The binding site on this ferredoxin, an iron–sulfur protein from Ignavibacteriota, posed a mixed chemical problem. Built mostly from loops, it placed acidic side chains and exposed backbone beside nonpolar valine, proline and isoleucine. A binder had to cover this surface while making up for the water its polar groups would lose.

Target sequence: MPWIITRLCADCQDTACVKVCPVDCIYGLTVDDSNYRKQLFIHPEECINCAACEPECPWGAIFEDAATPEIFKEDIEINAKIFEAHPKEEFTTTPEPIKTHPSPEEIEENYKKWGYQK

Starting minibinder, 71 residues: NSEKEVLRVVRRIKFIKRKLRRKLRRNPGMSGSMRRFHRRAVEAMIIREIKAAGRRLGKKVERMLYRMFLN

In silico complex, binder last:
């Protein structure tokens, strides 16, 4: 079962997950495309299912496919489709962080933004 | 069919090993413990791939892949 990054990452993008990925399969898109939120994505074919990335995300944005909350089920397909929609050259494995070390209040505010109940 | 599937497994394992080598090369300051974690995670994946190939393609293929990638 591959791991995926949900919309909880959108505009947050802490990037701690990137460092622990042994195969560098966590990517940021380097071009603008309004069909995709500004967040990181896990390549479903490159992921080796080690789970190392999940505890590293302070935003709680990373889920195993089967454990993905119902409200985020569309994100499973989105994590796959972006790599079909864009060539490899339009991705980076060294994305810039946006919001690092969020406070509990910032995390809760992000949950409310997406209607997510942990 | 069988030959095509063996080649697919070989290519995936080679690809993943190449990704690990690049990760380690690009991060020379990585701690020894993190380096060992990365190696073990990839090794576990390789073992899973080889065992799955053995179930689909037979024990002869499984032993060959073990010899090729883990010794």
């Amino acid at each position: 079962m591959p791991w995926i990054i949900t919309r909880l990452c959108a505009d947050c993008q802490d990037t701690a997950c990137v460092k622990v990925c042994p195969v560098d399969c966590i990517y940021g898109l380097t071009v603008d495309d309004s069909n995709y939120r500004k967040q990181l994505f896990i390549h479903p074919e490159e992921c080796i299912n080690c789970a190392a990335c999940e505890p590293e995300c302070p935003w709680g944005a990373i889920f195993e496919d089967a454990a993905t909350p119902e409200i985020f089920k569309e994100d499973i397909e989105i994590n796959a489709k972006i790599f079909e929609a864009h060539p490899k050259e339009e991705f980076t494995t060294t994305p810039e962080p946006i919001k690092t070390h969020p406070s509990p209040e910032e995390i809760e505010e992000n949950y409310k933004k997406w209607g997510y109940q942990k | 069919n069988s030959e095509k599937e063996v080649l697919r497994v070989v290519r995936r394992i080679k690809f993943i090993k190449r990704k690990l080598r690049r990760k380690l090369r690009r991060n020379p300051g990585m701690s020894g413990s993190m380096r060992r974690f990365h190696r073990r995670a990839v090794e576990a994946m390789i073992i899973r791939e080889i065992k799955a190939a053995g179930r689909r393609l037979g024990k002869k293929v499984e032993r060959m892949l073990y010899r090729m990638f883990l010794n």

All structures and binding changes described here were predicted by a computational model, not observed in experiments. Mutations were made in the binder, each variant being built on and compared with the best design so far.

## Variant 1

Lysine 23 to leucine altered the first helix, where the lysine hydrogen-bonded to the backbone of target Val18, Lys19 and Cys21 and formed a salt bridge with target Asp24. The mutation was computed to be highly unfavorable. No reliable binding pose emerged, probably because leucine offered neither charge nor side-chain hydrogen bonds.

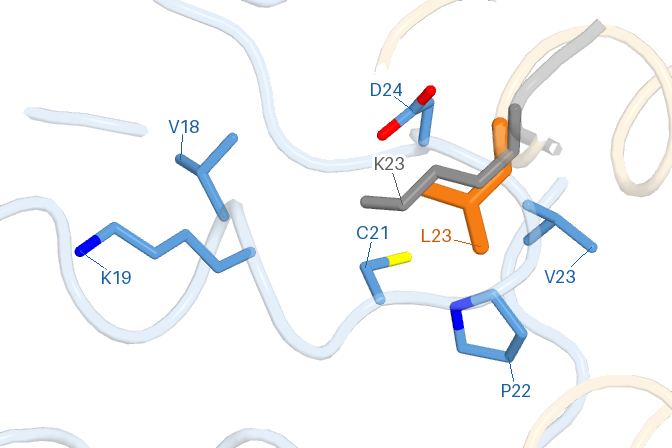
Lysine 23 (gray) to leucine (orange), overlaid on the earlier pose, with target Val18, Lys19, Cys21 and Asp24 in blue. These views use one predicted model apiece and draw its polar contacts as dashes; the text goes by what most predictions agree on, which may be fewer bonds.

## Variant 2

Lysine 23 to proline was paired with phenylalanine 37 to tyrosine, at a second-helix position touching target Ala52. The pair was predicted to be strongly deleterious, and the binder could not be placed with confidence. Proline removed the charge and may have distorted the helix, though its effect was not isolated.

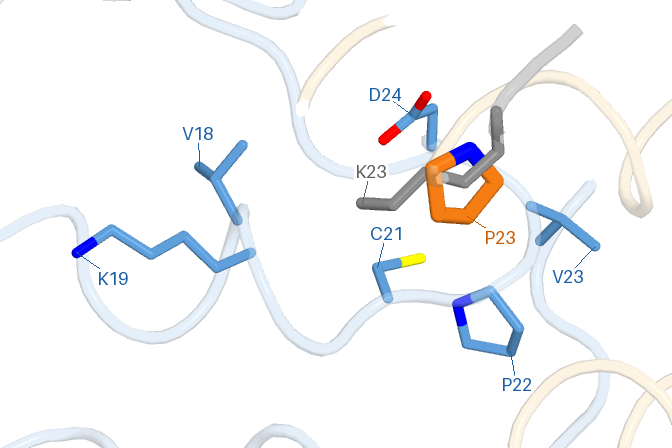
Lysine 23 to proline, overlaid on the earlier pose, near target Cys21 and Asp24.

## Variant 3

Alanine 53 to leucine changed a second-helix residue with no persistent target contact. This variant was superior by the score and became the best design so far. Leucine made no lasting contact either, so the interface did not explain the gain.

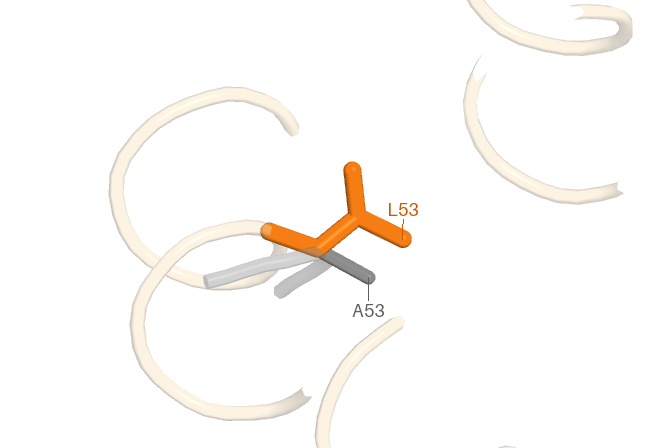
Alanine 53 to leucine, with no target residue near enough to show.

## Variant 4

Lysine 23 to valine replaced the amine that engaged the target's backbone and Asp24. It was predicted to be harmful. Valine rested against target Val23 and Asp24, but this packing apparently could not repay the lost polar bonds.

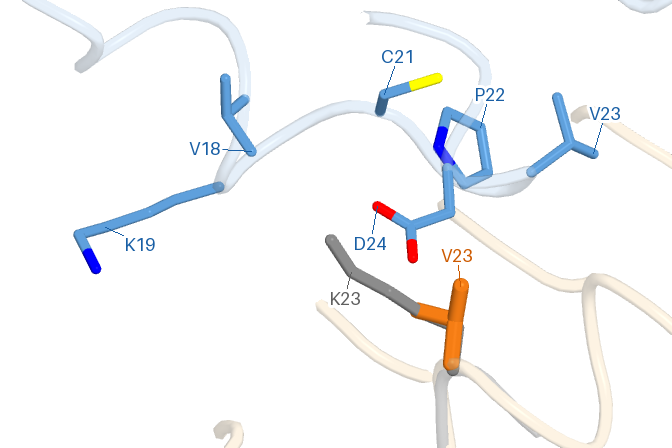
Lysine 23 to valine, beside target Val23 and Asp24.

## Variant 5

Phenylalanine 15 to isoleucine removed a first-helix ring lying against target Glu46, while lysine 23 to arginine changed the partner of target Asp24. The result was far inferior by the score. Arginine kept the salt bridge and bonded to the backbone of target Lys19 and Cys21, though not Val18, and isoleucine lost steady contact. Either change could have been responsible.

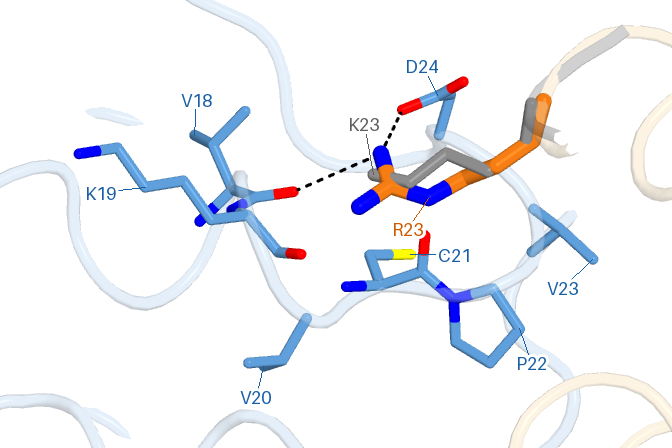
Lysine 23 to arginine, with target Val18, Lys19, Cys21 and Asp24.

## Variant 6

Phenylalanine 15 to arginine, next to target Glu46, came with methionine 45 to isoleucine, where the second helix met target Ile48. Together they were computed to be very unfavorable. No dependable pose was found, so a positive charge near a glutamate was evidently no guarantee of a gain.

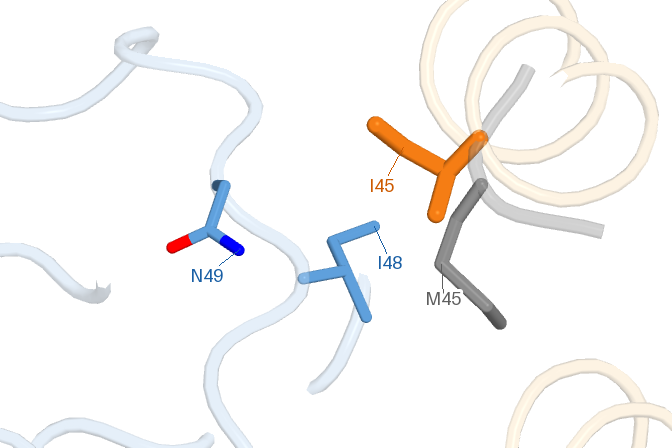
Methionine 45 to isoleucine, near target Ile48 and Asn49.

## Variant 7

Phenylalanine 15 to tyrosine and methionine 45 to phenylalanine changed the same neighbors of target Glu46 and Ile48. The combination was predicted to be beneficial, and both mutations were carried forward with Leu53. Tyrosine still lay against target Glu46 and added hydrogen bonds to it and to target Lys88, while phenylalanine covered target Ile48. Binder Lys19 also gained packing against target Glu46. The new hydroxyl, the broad ring at position 45, or both may have helped.

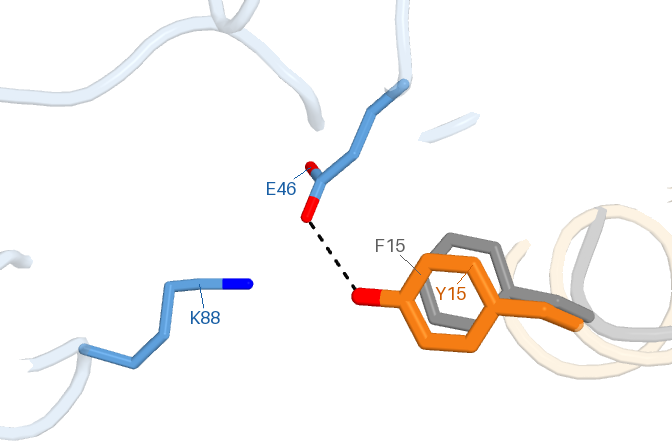
Phenylalanine 15 to tyrosine, with target Glu46 and Lys88.

## Variant 8

Lysine 19 to phenylalanine accompanied lysine 23 to valine, at the Asp24-facing position. Binder Lys19 had hydrogen-bonded to target Tyr27 and the backbone of target Val23 and Asp24, and formed a salt bridge with target Glu46. The variant was predicted to be severely harmful. It gave no credible pose, plausibly because both lysines' polar networks were gone.

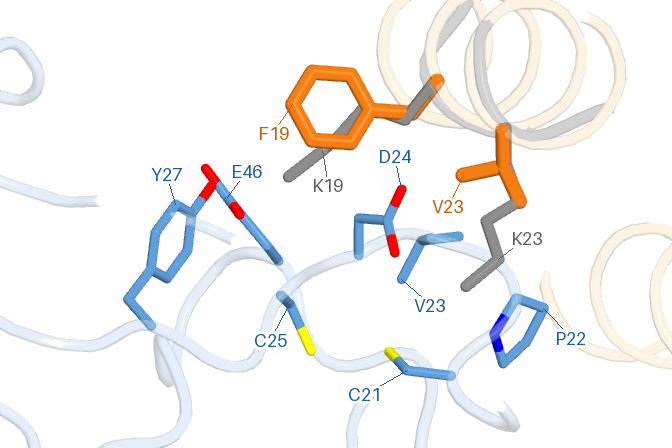
Lysine 19 to phenylalanine and lysine 23 to valine, overlaid on the earlier pose, near target Asp24, Tyr27 and Glu46.

## Variant 9

Lysine 19 to leucine replaced a residue that paired with target Glu46 but also sat near the like charge of target Lys88. It was computed to be unfavorable. Leucine retained packing against target Val23 and Glu46, suggesting that the lost polar bonds outweighed any relief from repulsion.

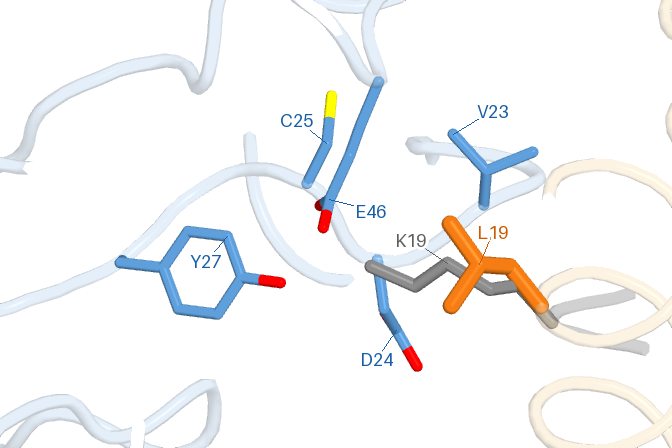
Lysine 19 to leucine, with target Val23, Tyr27 and Glu46.

## Variant 10

Phenylalanine 45 to leucine exchanged the ring on target Ile48 for a smaller, branched group. By the score, this variant was greatly inferior. Leucine still touched target Ile48, so no partner was lost; the flat ring may simply have covered it better.

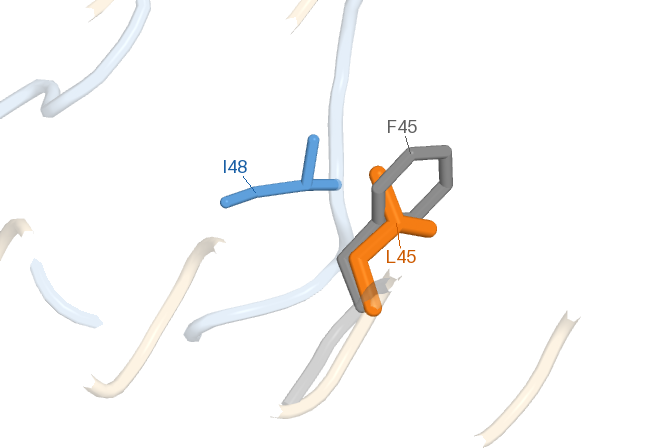
Phenylalanine 45 to leucine, beside target Ile48.

## Variant 11

Isoleucine 16 to glutamate changed a contact with target Glu46 and Ile48, and histidine 38 to methionine changed one with target Val20 and Pro22. The pair was predicted to be deleterious. Methionine kept histidine's partners, but glutamate moved to target Val23, and binder Tyr15 lost hold of target Glu46. An added acid may have been poorly tolerated near this acidic patch.

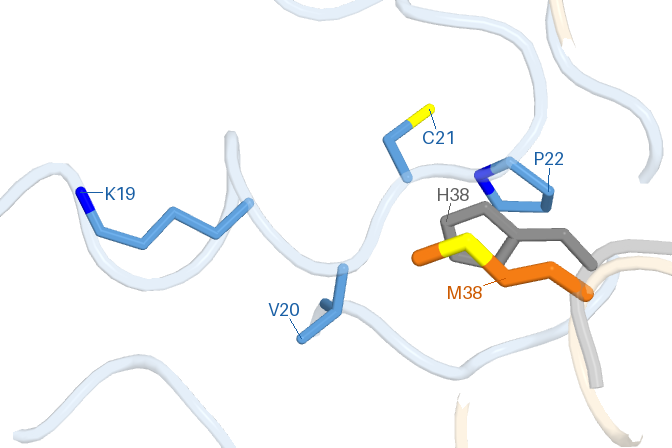
Histidine 38 to methionine, with target Val20 and Pro22.

## Variant 12

Lysine 19 to glutamate reversed the charge facing target Glu46. The reversal was computed to be strongly unfavorable. No trustworthy pose remained, likely because attraction had turned into repulsion and the hydrogen-bond donor was missing.

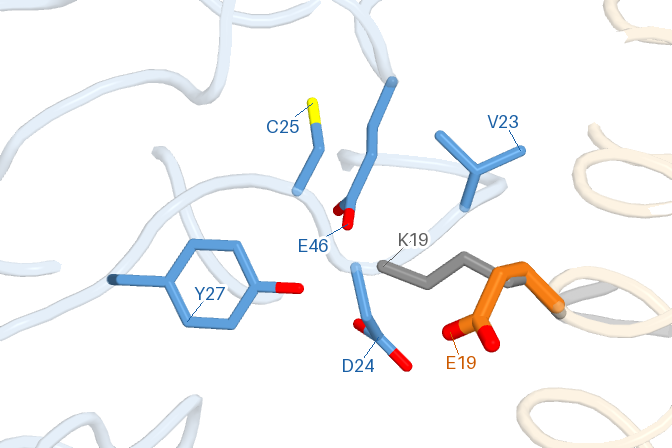
Lysine 19 to glutamate, near target Asp24, Tyr27 and Glu46.

## Variant 13

Phenylalanine 37 to tyrosine modified the ring on target Ala52, while alanine 41 to isoleucine enlarged a residue that only grazed target Pro22, Ile48 and Cys50. This variant was inferior by the score. Isoleucine settled against target Pro22 and Cys50, but tyrosine scarcely reached target Ala52. Added bulk at either position may have disturbed the fit.

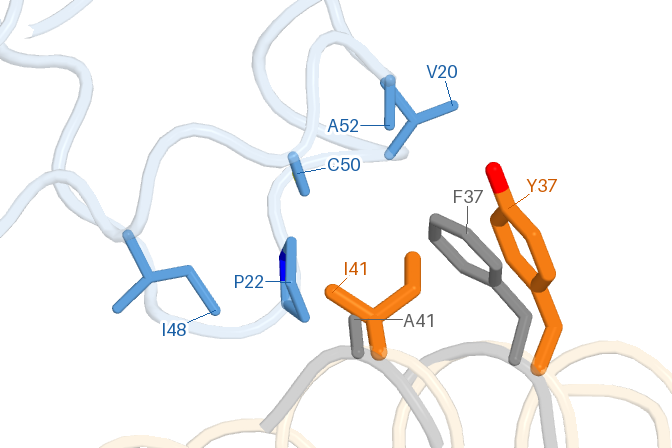
Alanine 41 to isoleucine and phenylalanine 37 to tyrosine, with target Pro22, Cys50 and Ala52.

## Variant 14

Histidine 38 to phenylalanine swapped the ring resting on target Val20 and Pro22. The mutation was predicted to be helpful and joined the best design so far. Phenylalanine kept both contacts and added target Cys21, and its nonpolar ring probably suited this hydrophobic patch better.

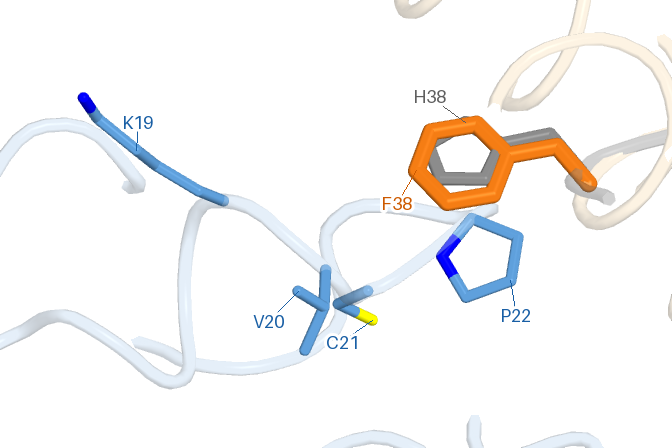
Histidine 38 to phenylalanine, with target Val20, Cys21 and Pro22.

## Variant 15

Lysine 19 to tyrosine replaced the partner of target Glu46, and phenylalanine 38 to valine shortened the side chain on target Val20, Cys21 and Pro22. They were predicted to be highly deleterious. The binder found no convincing pose, perhaps from losing both a salt bridge and nonpolar coverage.

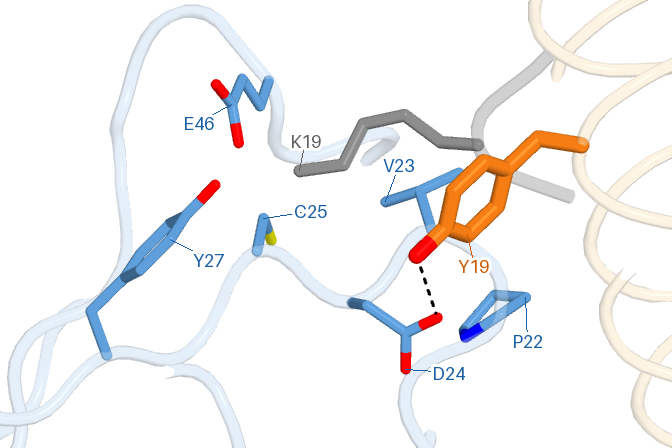
Lysine 19 to tyrosine, near target Asp24, Tyr27 and Glu46.

## Variant 16

Alanine 41 to glycine removed a methyl group brushing target Pro22, Ile48 and Cys50, while phenylalanine 45 to tryptophan enlarged the ring on target Ile48. The combination was computed to be unfavorable. Tryptophan kept that contact, but binder Phe38 no longer met target Cys21. Glycine may have loosened the helix, or tryptophan may have shifted it.

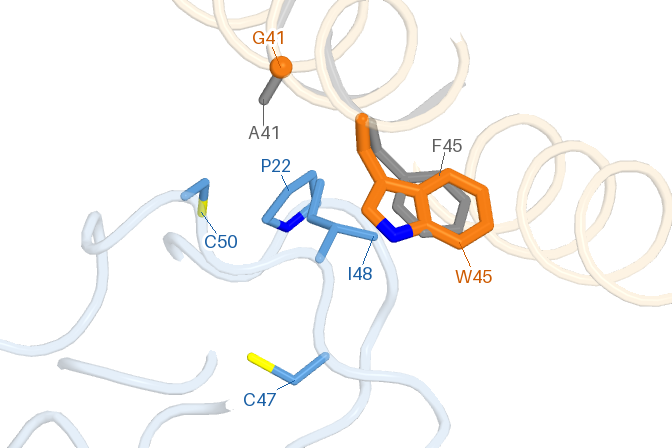
Phenylalanine 45 to tryptophan and alanine 41 to glycine, with target Pro22, Ile48 and Cys50.

## Variant 17

Lysine 19 to serine and lysine 23 to alanine shortened the side chains paired with target Glu46 and Asp24. This was predicted to be very harmful. No pose could be assigned reliably, presumably because neither replacement had lysine's reach or charge.

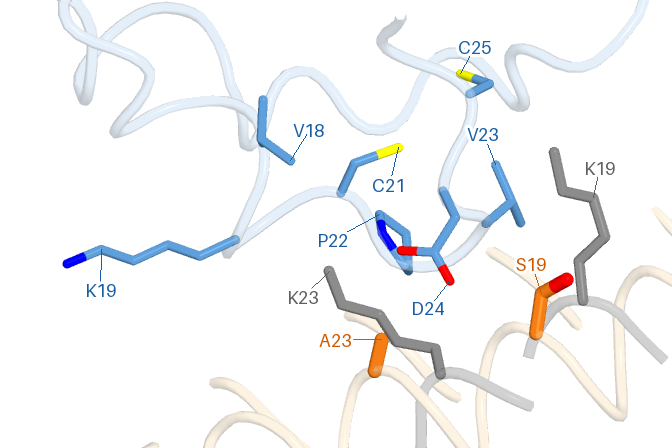
Lysine 19 to serine and lysine 23 to alanine, near target Cys21, Val23 and Asp24.

## Variant 18

Phenylalanine 38 to tyrosine altered the ring on target Val20, Cys21 and Pro22, and phenylalanine 45 to valine replaced the one on target Ile48. The variant was far inferior by the score. Tyrosine added a hydrogen bond to the backbone of target Lys19, and valine touched target Ile48 and Cys50, but binder Tyr15 lost its bonds to target Glu46 and Lys88. The binder may have shifted, gaining contacts on one helix at the other's expense.

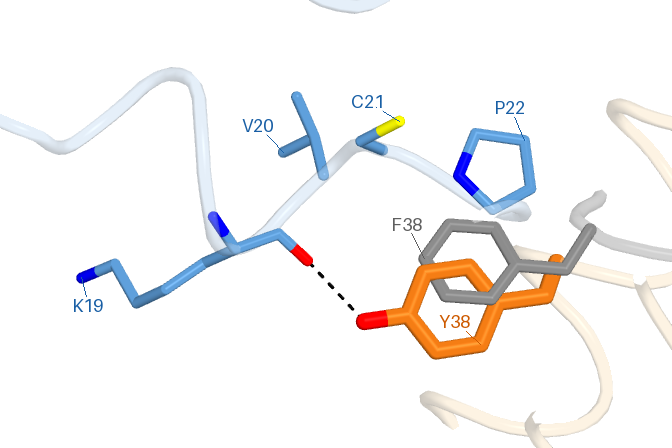
Phenylalanine 38 to tyrosine, with target Lys19, Val20, Cys21 and Pro22.

## What the predictions favored

The best design overall came from variant 14 and was far superior to the start by the score. It combined phenylalanine 15 to tyrosine, histidine 38 to phenylalanine, methionine 45 to phenylalanine and alanine 53 to leucine, and its interface was modelled with confidence.

Final sequence: NSEKEVLRVVRRIKYIKRKLRRKLRRNPGMSGSMRRFFRRAVEAFIIREIKALGRRLGKKVERMLYRMFLN

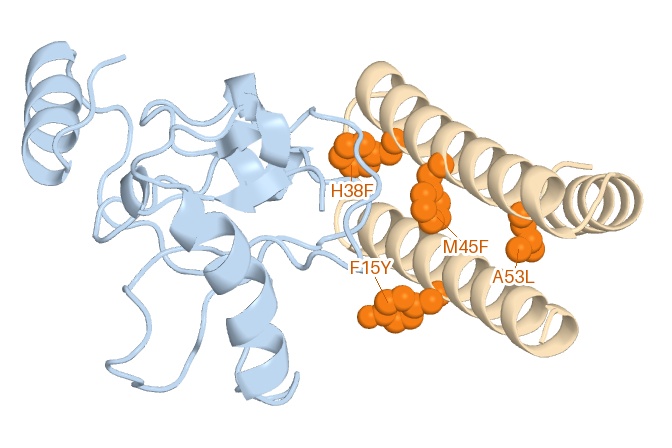
The final complex, with the target pale blue, the binder pale orange and the mutated side chains as orange spheres.

On the binder's first helix, the predictions favored lysines at 19 and 23, pairing with target Glu46 and Asp24 while donating hydrogen bonds to the target's backbone. Tyr15 linked target Glu46 and Lys88, although its benefit was never isolated, and Ile16 supplied packing. On the second helix, they favored phenylalanine at 38 over target Val20 to Pro22, and at 45 over target Ile48. Binder Leu53 helped for no evident reason, while the backbone-binding Arg12 and Arg48 went untested.

The clearest things to avoid were nonpolar replacements for either lysine, an acid at 19 and a smaller aliphatic residue at 45. Glutamate at 16, tyrosine at 37 and resizing Ala41 were disfavored only in combinations, making those warnings less certain.